The starting design is an antibody Fv modelled against a polymerase nucleotidyl transferase domain-containing protein from Thermosediminibacteraceae. It sits across a target helix, covering hydrophobic side chains and pairing basic residues with the acidic ones nearby.

Target sequence: MVKAKNEIMEIISDYTGKLRKYIKINRVILFGSYAKGDALKESDVDLAIVSEDFGKMSFFERLELLYKCWNYDVGADLLGYTPEEFEELANKISFVAEILKTGIDVTSNNEKEGA

Starting design: VH: DVQLQESGPSLVKPSQTLSLTCSVTGDSVMVRVSSWIRKFPGNRLEYMGYVLARYFSNYNPSLKSRISITRDTSKNQYYLDLNSVTTEDTATYYCANMLFKYWGQGTLVTVSA VL: DIVLTQSPATLSVTPGNSVSLSCRASQSVDRYLHWYQQKSHESPRLLIKYATTLMSGIPSRFSGSGSGTDFTLSINSVETEDFGMYFCQQSKGELLTFGGGTKLEIK

The predicted pose of the binder on its target:
């Protein structure tokens, strides 16, 4: 069964709370089918995590951390960027530009859970 | 407990497509970033590529024109397709998670007429 | 492509002695160098990640050192179960590459 959007937001809030034990989170962007409202039963939760702490981590090191914290019965597509990487790619023809075009910034929602 | 297991043919003829399946049991999130690696006779390991979600895959440039790595999340399976094989593609094929902590047992594929 | 050169190709050792295995990268990979063991008829096993971090369940006689281009896997007091192939692998570049391996064998 497709999860409701409020249920997905609760998962994201719990996830980012766990993730904050390791990194400062600058932004969280929900994208893909859950952001567009056309998710299916098998759809993944698609998240872009922006953190200045990723500047000291390789691409695979970021993925290791991001997936280590994901323990939910819905699949996830998790990407990590520094603020500088995210801003630079947002202004080019890139996957990040597509994320921002269709994505929802959910950073304020997880701040309510993280306090 | 994550377990990965490769399945598919052990013998493929030259010019055909080699198709393998990686089946995952246990914590399926760890295999959302799943890789294929092969070991040639003589113990040389070659990274073939990975898939990260449906949006992102990255392939070894030497294979880029011939390789496809895909997934089916409803079945917890990952797939390798290697087109136009030659005898030089004879190897043991492994699937592994993104940081290569979990490996399948490996499957020997021989390419021979 | 980042080429990893392992030496020696074969290392013969009597159990109880200590050894060091070398991996040299063609360009800096910072700390993004990992070590694997592969015994006969087994899949590779990750021993050390990020040059120095020992994986859970790996004996403390294994250790890793180095950064940049020169890396070493050390085995203090080799045991009979340690014989097999050892590979280094880098994750700095977009293309992940493996070294050619070092065979550790009984002397």
């Amino acid at each position: 069964m497709v999860k409701a959007k409020n249920e997905i937001m609760e998962i994201i809030s719990d996830y980012t709370g766990k993730l904050r034990k390791y990194i400062k989170i600058n932004r969280v962007i929900l994208f893909g089918s859950y952001a567009k409202g056309d998710a299916l039963k098998e759809s993944d939760v698609d998240l872009a995590i922006v953190s200045e702490d990723f500047g000291k981590m390789s691409f695979f090191e970021r993925l290791e951390l991001l997936y280590k914290c994901w323990n939910y019965d819905v699949g996830a597509d998790l990407l990590g960027y520094t603020p500088e990487e995210f801003e630079e790619l947002a202004n080019k023809i890139s996957f990040v530009a597509e994320i921002l075009k269709t994505g929802i910034d959910v950073t304020s929602n997880n701040e309510k859970e993280g306090a | 407990d994550v377990q990965l297991q490769e399945s598919g043919p052990s013998l493929v003829k030259p010019s055909q497509t080699l198709s393998l399946t990686c089946s995952v049991t246990g914590d399926s999130v760890m295999v959302r970033v799943s890789s294929w690696i092969r070991k040639f006779p003589g113990n040389r390991l070659e990274y073939m590529g990975y898939v990260l979600a449906r949006y992102f895959s990255n392939y070894n440039p030497s294979l880029k024109s011939r390789i496809s790595i895909t997934r089916d999340t409803s079945k917890n399976q990952y797939y390798l397709d290697l087109n136009s094989v030659t005898t030089e593609d004879t190897a043991t094929y492994y699937c592994a998670n993104m940081l290569f902590k979990y490996w399948g047992q490996g499957t020997l594929v021989t390419v021979s007429a | 492509d980042i080429v990893l050169t392992q030496s020696p190709a074969t290392l013969s050792v009597t159990p109880g002695n200590s050894v060091s295995l070398s991996c040299r990268a063609s360009q800096s990979v910072d700390r993004y160098l990992h070590w694997y063991q592969q015994k006969s008829h087994e899949s590779p096993r990750l021993l050390i990640k990020y040059a120095t971090t020992l994986m859970s369940g790996i004996p403390s006689r294994f250790s890793g050192s180095g950064s940049g281009t020169d890396f070493t896997l050390s085995i203090n007091s080799v045991e009979t179960e340690d014989f097999g192939m050892y590979f280094c692998q880098q994750s700095k570049g977009e293309l992940l590459t493996f070294g050619g391996g070092t065979k550790l064998e009984i002397k």

Numbering is sequential along each chain, not by an antibody scheme. The heavy-chain loops cover target F59, F60, L63, Y67 and L79. Heavy-chain R32 forms a salt bridge with target D44, and heavy-chain R71 with D44 and D77, while light-chain R31 and K49 pair with target E61 and E64, respectively. All structures and effects on binding described here are computed, not measured.

What happens when the starting design takes heavy-chain L52S and light-chain R31Y?

The pair is computed to be unfavorable, so the start remains the current lead. The leucine lies against target L63, Y67 and L79, and the arginine pairs with target E61. The variant cannot be placed reliably, so its contacts are unknown, though losing both hydrophobic bulk and a matching charge is a plausible cause.

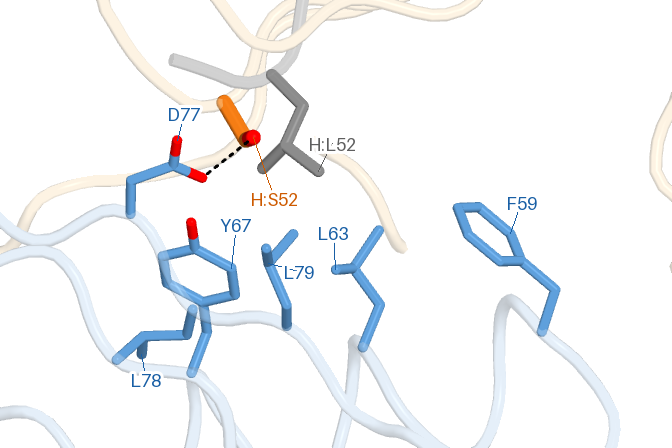
Heavy-chain L52S is shown with the old side chain gray, the new one orange, and target residues, including L63, Y67 and L79, blue. Dashes in these pictures mark polar contacts in a single prediction; the discussion ignores those that don't recur across predictions.

How does heavy-chain V29Q fare?

It is predicted to be beneficial and gives a new current lead. Valine touches target Y67, whereas glutamine meets W70 in the loop beyond the helix. The longer reach may be what helps, even though heavy-chain L99 loses contact with target F60.

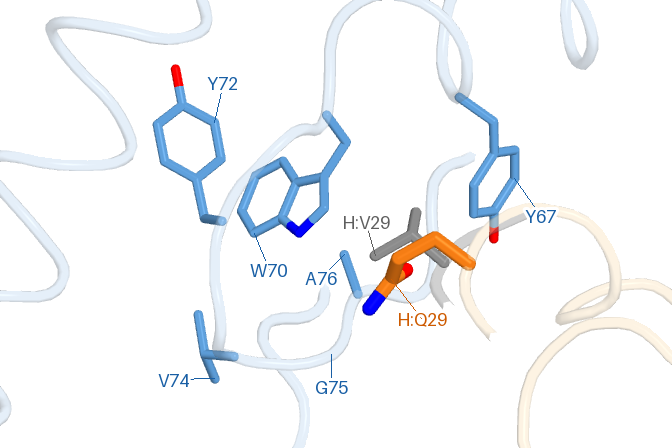
Heavy-chain V29Q appears beside target Y67, W70 and V74.

What do heavy-chain Q29Y and L99A do together?

They are predicted to be severely damaging and are dropped. Tyrosine only grazes target W70, where glutamine rests against it, and alanine loses the leucine's contact with target E64. Poorer packing at either site could be responsible.

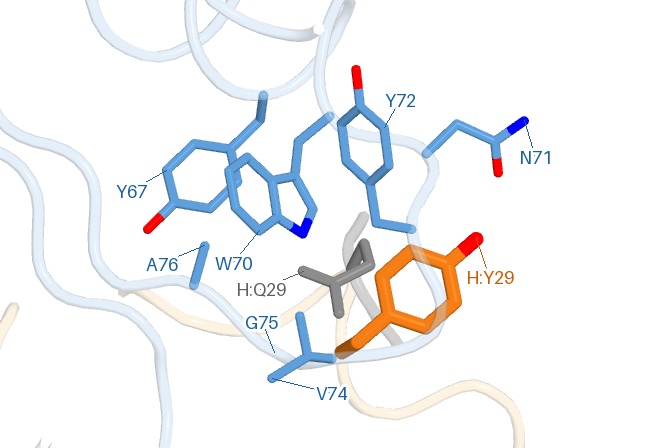
Heavy-chain Q29Y is drawn with target Y67 and the stretch around W70 and V74.

What about heavy-chain L52F with light-chain Y32S?

This pair is predicted to be neutral and is not kept. Phenylalanine retains the leucine's contacts with target L63 and L79 and adds Y67 and L78. Serine gives up the tyrosine's packing and its hydrogen bonds to target E61 and the K56 and S58 backbone. A gain may offset a loss, or neither may matter much.

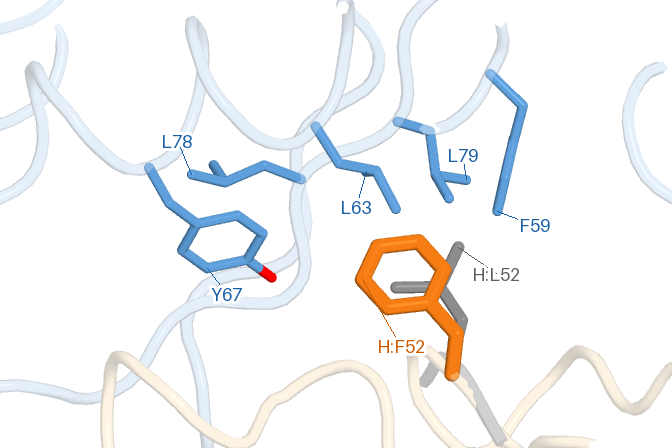
Heavy-chain L52F is shown among target L63, Y67, L78 and L79.

What comes of heavy-chain M98L and light-chain E94R?

The variant outperforms in silico and becomes the current lead. Leucine touches target F60 and L63 just as methionine does, while arginine reaches target F59 from a position where glutamate has no stable contact. A less flexible hydrophobic side chain could help, as could positive charge near an acidic surface, but the trial does not separate them.

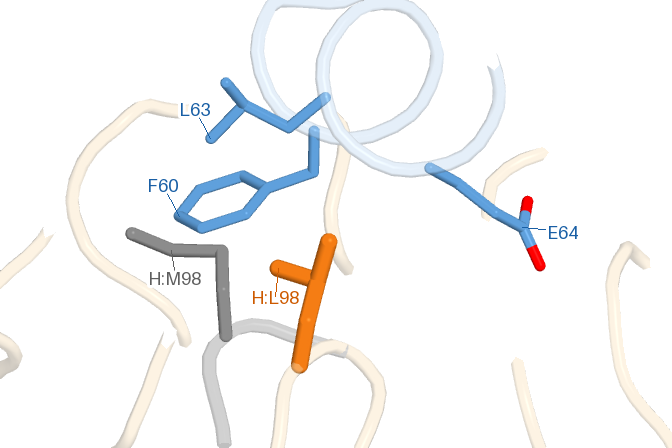
Heavy-chain M98L appears with target F60, L63 and E64.

How does the design respond to light-chain R31S and Y50H?

It becomes a poorer predicted binder, so neither swap stays. Serine loses the arginine's salt bridge to target E61, and histidine loses the tyrosine's packing and hydrogen bond with target E64. Light-chain Y32 also loses hydrogen bonds to target S58 and E61. The helix's acidic residues seem to be left short of partners.

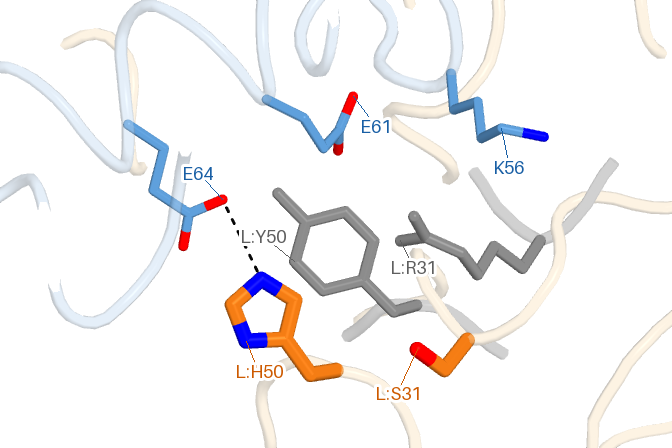
Light-chain Y50H and R31S are drawn with target K56, E61 and E64.

What if light-chain R31S comes with heavy-chain L99R?

That combination is computed to be strongly unfavorable and is discarded. The new arginine keeps the leucine's contact with target E64 and adds a salt bridge to it, while serine again loses the bridge to target E61. Salt bridges need not be interchangeable: a charge near hydrophobic residues may cost more to strip of water than its pairing repays.

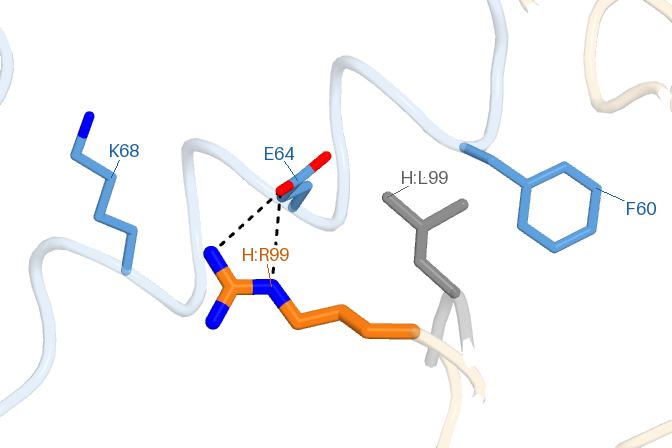
Heavy-chain L99R is shown near target F60, E64 and K68.

What is the effect of heavy-chain Y50H and L52I?

They are predicted to be tolerated, leaving the current lead unchanged. Histidine keeps the tyrosine's contact with target F60 but loses F59. Isoleucine picks up target F59, lets go of Y67 and retains L63 and L79, so the patch probably stays about as well covered.

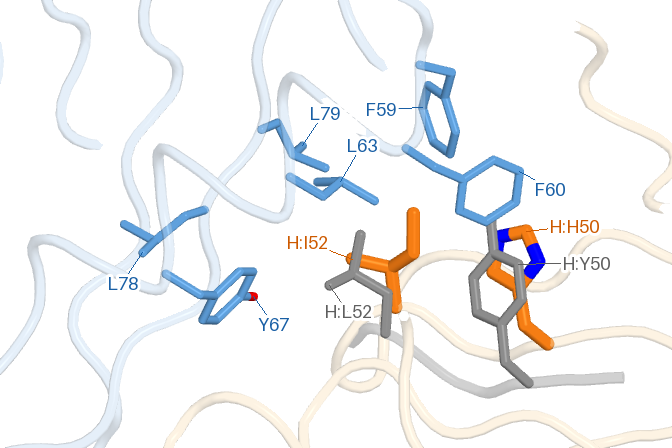
Heavy-chain L52I and Y50H appear among target F59, F60, L63 and L79.

Where do heavy-chain R54G and F56E take the design?

The result is predicted to be neutral and is not adopted. Arginine only brushes target D77, phenylalanine has no lasting contact in this model, and neither replacement engages the target. That fits positions at the margin of the interface.

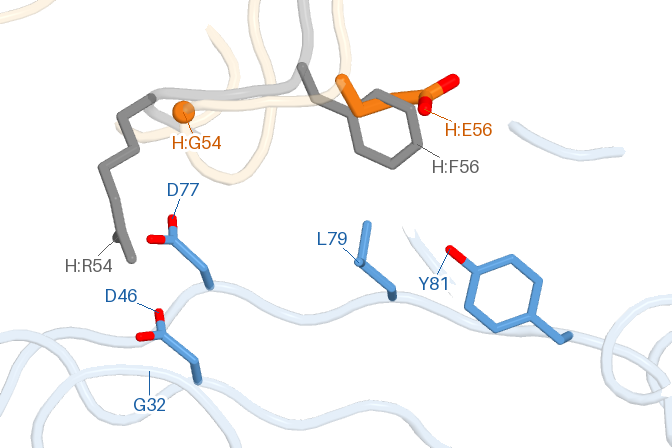
Heavy-chain F56E and R54G are drawn with target D46, D77, L79 and Y81.

And heavy-chain R54G together with heavy-chain L99F?

This pair is predicted to be advantageous, and both swaps enter the current lead. Glycine gives up a faint touch on target D77. Where leucine meets only target E64, phenylalanine spans L63, E64 and Y67, suggesting that a broad ring suits this helix face. Heavy-chain Q29 also gains hydrogen bonds to the backbone of target V74 and A76, although some light-chain packing is lost. Neither swap is tested alone, so the credit belongs to the pair.

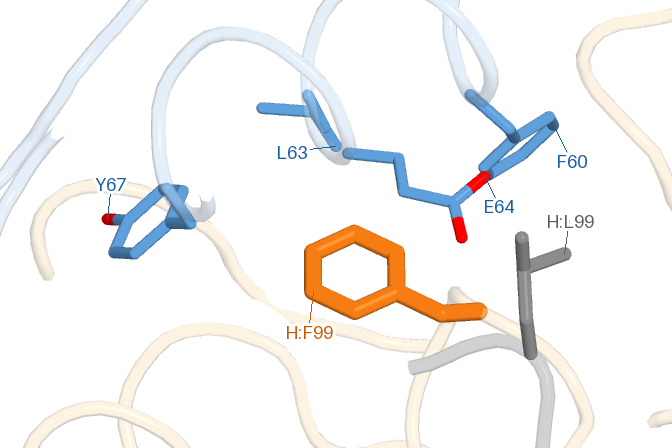
Heavy-chain L99F is shown with target F60, L63, E64 and Y67.

What does heavy-chain L52A do by itself?

It is predicted to be deleterious, and leucine stays. Alanine loses target F59, L63 and L79 and merely skims D77. Heavy-chain Q29 also loses its hold on target W70, V74 and A76, suggesting that bulk at heavy-chain position 52 both fills a hydrophobic patch and helps seat the neighboring loop.

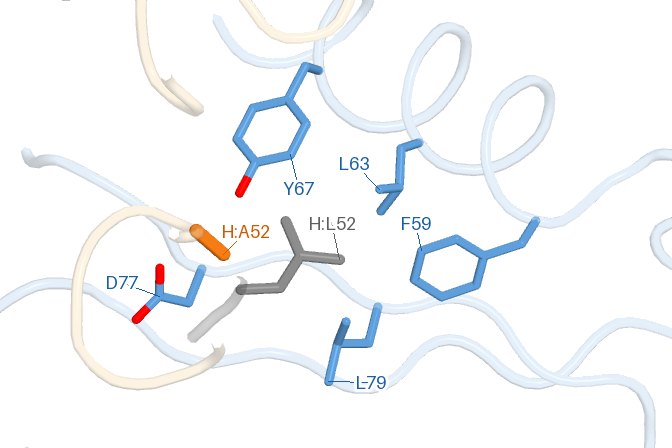
Heavy-chain L52A appears beside target F59, L63, D77 and L79.

How do light-chain A51V and K92E compare with the current lead?

They perform about equally in silico and are left out. Neither alanine nor valine engages the target, and glutamate, like lysine, only grazes target S58. Such peripheral positions may have room for changes in size or charge.

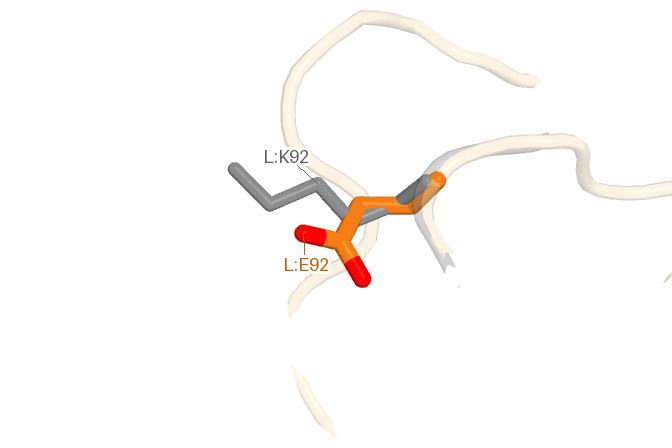
Light-chain K92E is shown with no target residue close enough to draw.

What follows from heavy-chain V33N and K101D?

The variant underperforms in silico and is set aside. Asparagine replaces the valine's packing against target Y67 with a hydrogen bond, and heavy-chain R32 loses its contact with that tyrosine. A polar bond may be a poor exchange for nonpolar cover. Heavy-chain position 101 has no stable target contact before or after, but could contribute indirectly.

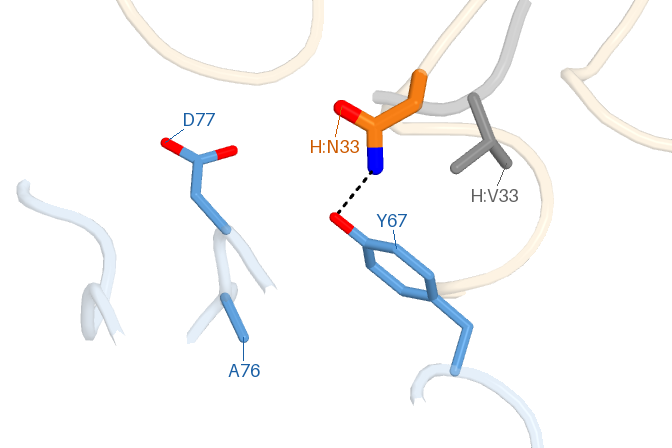
Heavy-chain V33N is drawn with target Y67, A76 and D77.

What if heavy-chain V33N is paired with light-chain L95I?

This is also computed to be unfavorable, and the current lead stands. Asparagine again trades packing for a hydrogen bond to target Y67, while neither leucine nor isoleucine engages the target. The repeat points toward a preference for valine beside that ring, without isolating it.

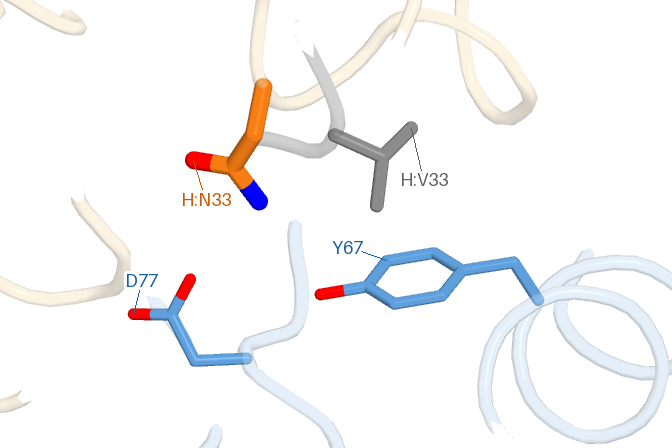
Heavy-chain V33N appears next to target Y67 and D77.

How does light-chain Y32F turn out?

It is predicted to be tolerated, though tyrosine is retained. Phenylalanine still lies against target M57 and S58, but loses contact with E61 and the hydrogen bonds to the K56 and S58 backbone. The tyrosine's hydrogen bonds apparently add little, perhaps because water can replace them.

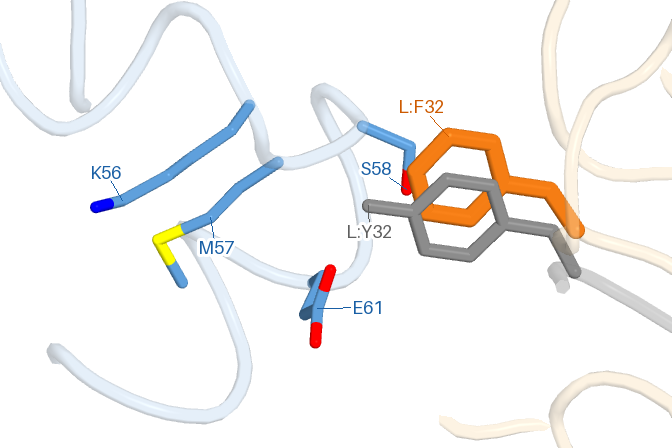
Light-chain Y32F is shown with target K56, M57, S58 and E61.

What happens with heavy-chain K101D and light-chain K92E?

The design is a poorer predicted binder and is not carried forward. Direct contacts do not explain it: the heavy-chain site stays off the target, and the light-chain site still only brushes target S58. Elsewhere, heavy-chain Q29 loses its hydrogen bonds to target V74 and A76. Turning lysines into acids may shift the loops or repel this acidic surface.

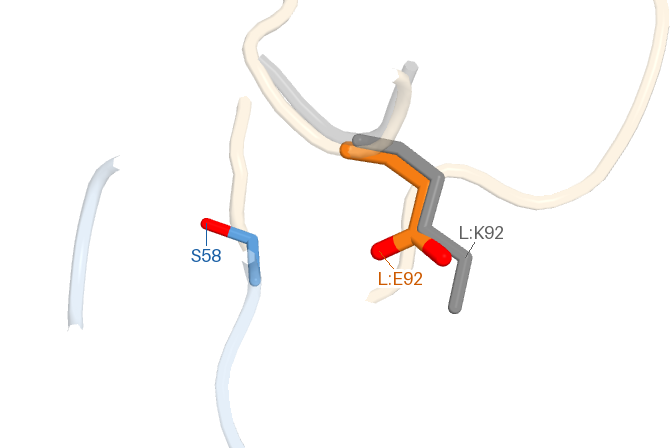
Light-chain K92E is drawn beside target S58.

What about light-chain K92E with heavy-chain L52A?

The pair is predicted to be damaging and is dropped. The faint light-chain contact with target S58 is unchanged, but alanine abandons target F59, L63 and L79, and heavy-chain Q29 again loses its bonds to the target backbone. The result matches that of heavy-chain L52A alone.

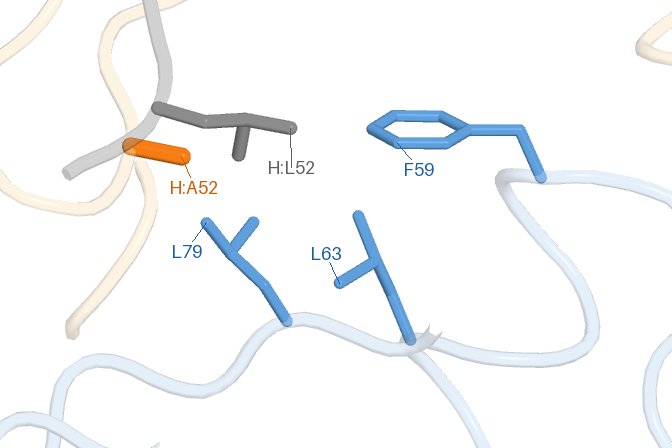
Heavy-chain L52A appears with target F59, L63 and L79.

How do heavy-chain R32H and F99H fare?

They are predicted to be highly deleterious, and neither is kept. Replacing arginine removes the salt bridge to target D44 and the contact with G75, leaving Y67. Replacing phenylalanine loses target L63 and Y67, leaving E64. Heavy-chain Q29 also comes away from its target loop. Histidine, polar and mostly uncharged, probably supplies neither the charge nor the hydrophobic surface it replaces.

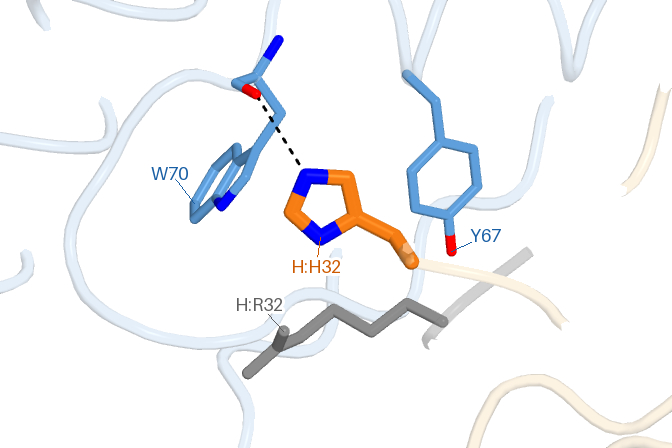
Heavy-chain R32H is shown with target Y67 and W70, with the old binder overlaid on the new pose.

Which design is best overall?

It carries heavy-chain V29Q, R54G, M98L and L99F with light-chain E94R. It is a far better predicted binder than the start, and its interface is modelled with confidence.

Final design: VH: DVQLQESGPSLVKPSQTLSLTCSVTGDSQMVRVSSWIRKFPGNRLEYMGYVLAGYFSNYNPSLKSRISITRDTSKNQYYLDLNSVTTEDTATYYCANLFFKYWGQGTLVTVSA VL: DIVLTQSPATLSVTPGNSVSLSCRASQSVDRYLHWYQQKSHESPRLLIKYATTLMSGIPSRFSGSGSGTDFTLSINSVETEDFGMYFCQQSKGRLLTFGGGTKLEIK

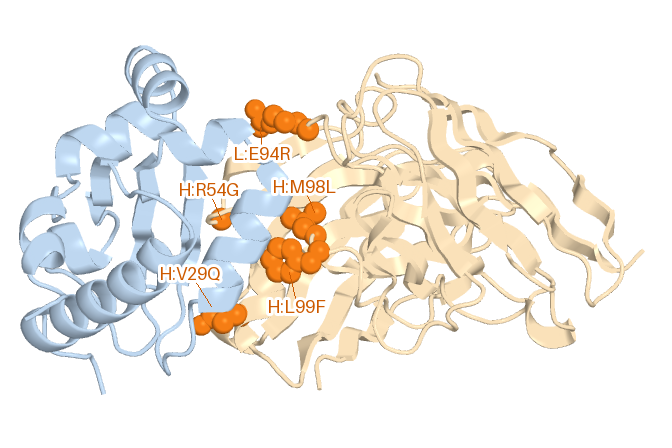
The whole final complex shows the target in pale blue and the binder in pale orange, with side chains that differ from the start as orange spheres.

What does this target want from a binder?

The predictions favor hydrophobic cover over target F59, F60, L63, Y67 and L79. The clearest case is heavy-chain position 52, where leucine serves, isoleucine and phenylalanine are tolerated in paired swaps, and alanine falls short. The best design also has a nonpolar ring at heavy-chain 99, valine at heavy-chain 33 against target Y67, and heavy-chain Y50, L98 and F100 with light-chain L96 around target F60. Glutamine is favored at heavy-chain 29, where it can reach target W70 and bond to the nearby backbone.

Around this core, the predictions favor keeping partners for the target's acids: heavy-chain R32 and R71 at D44, the latter also at D77, light-chain R31 at E61, and light-chain K49 and Y50 at E64. That advice rests on paired swaps or, for heavy-chain R71 and light-chain K49, on modelled contacts alone. The hydroxyl of light-chain Y32 appears dispensable. The predictions weigh against shrinking the core side chains, making them polar or charged even to gain a new bond, and accumulating negative charge on the binder.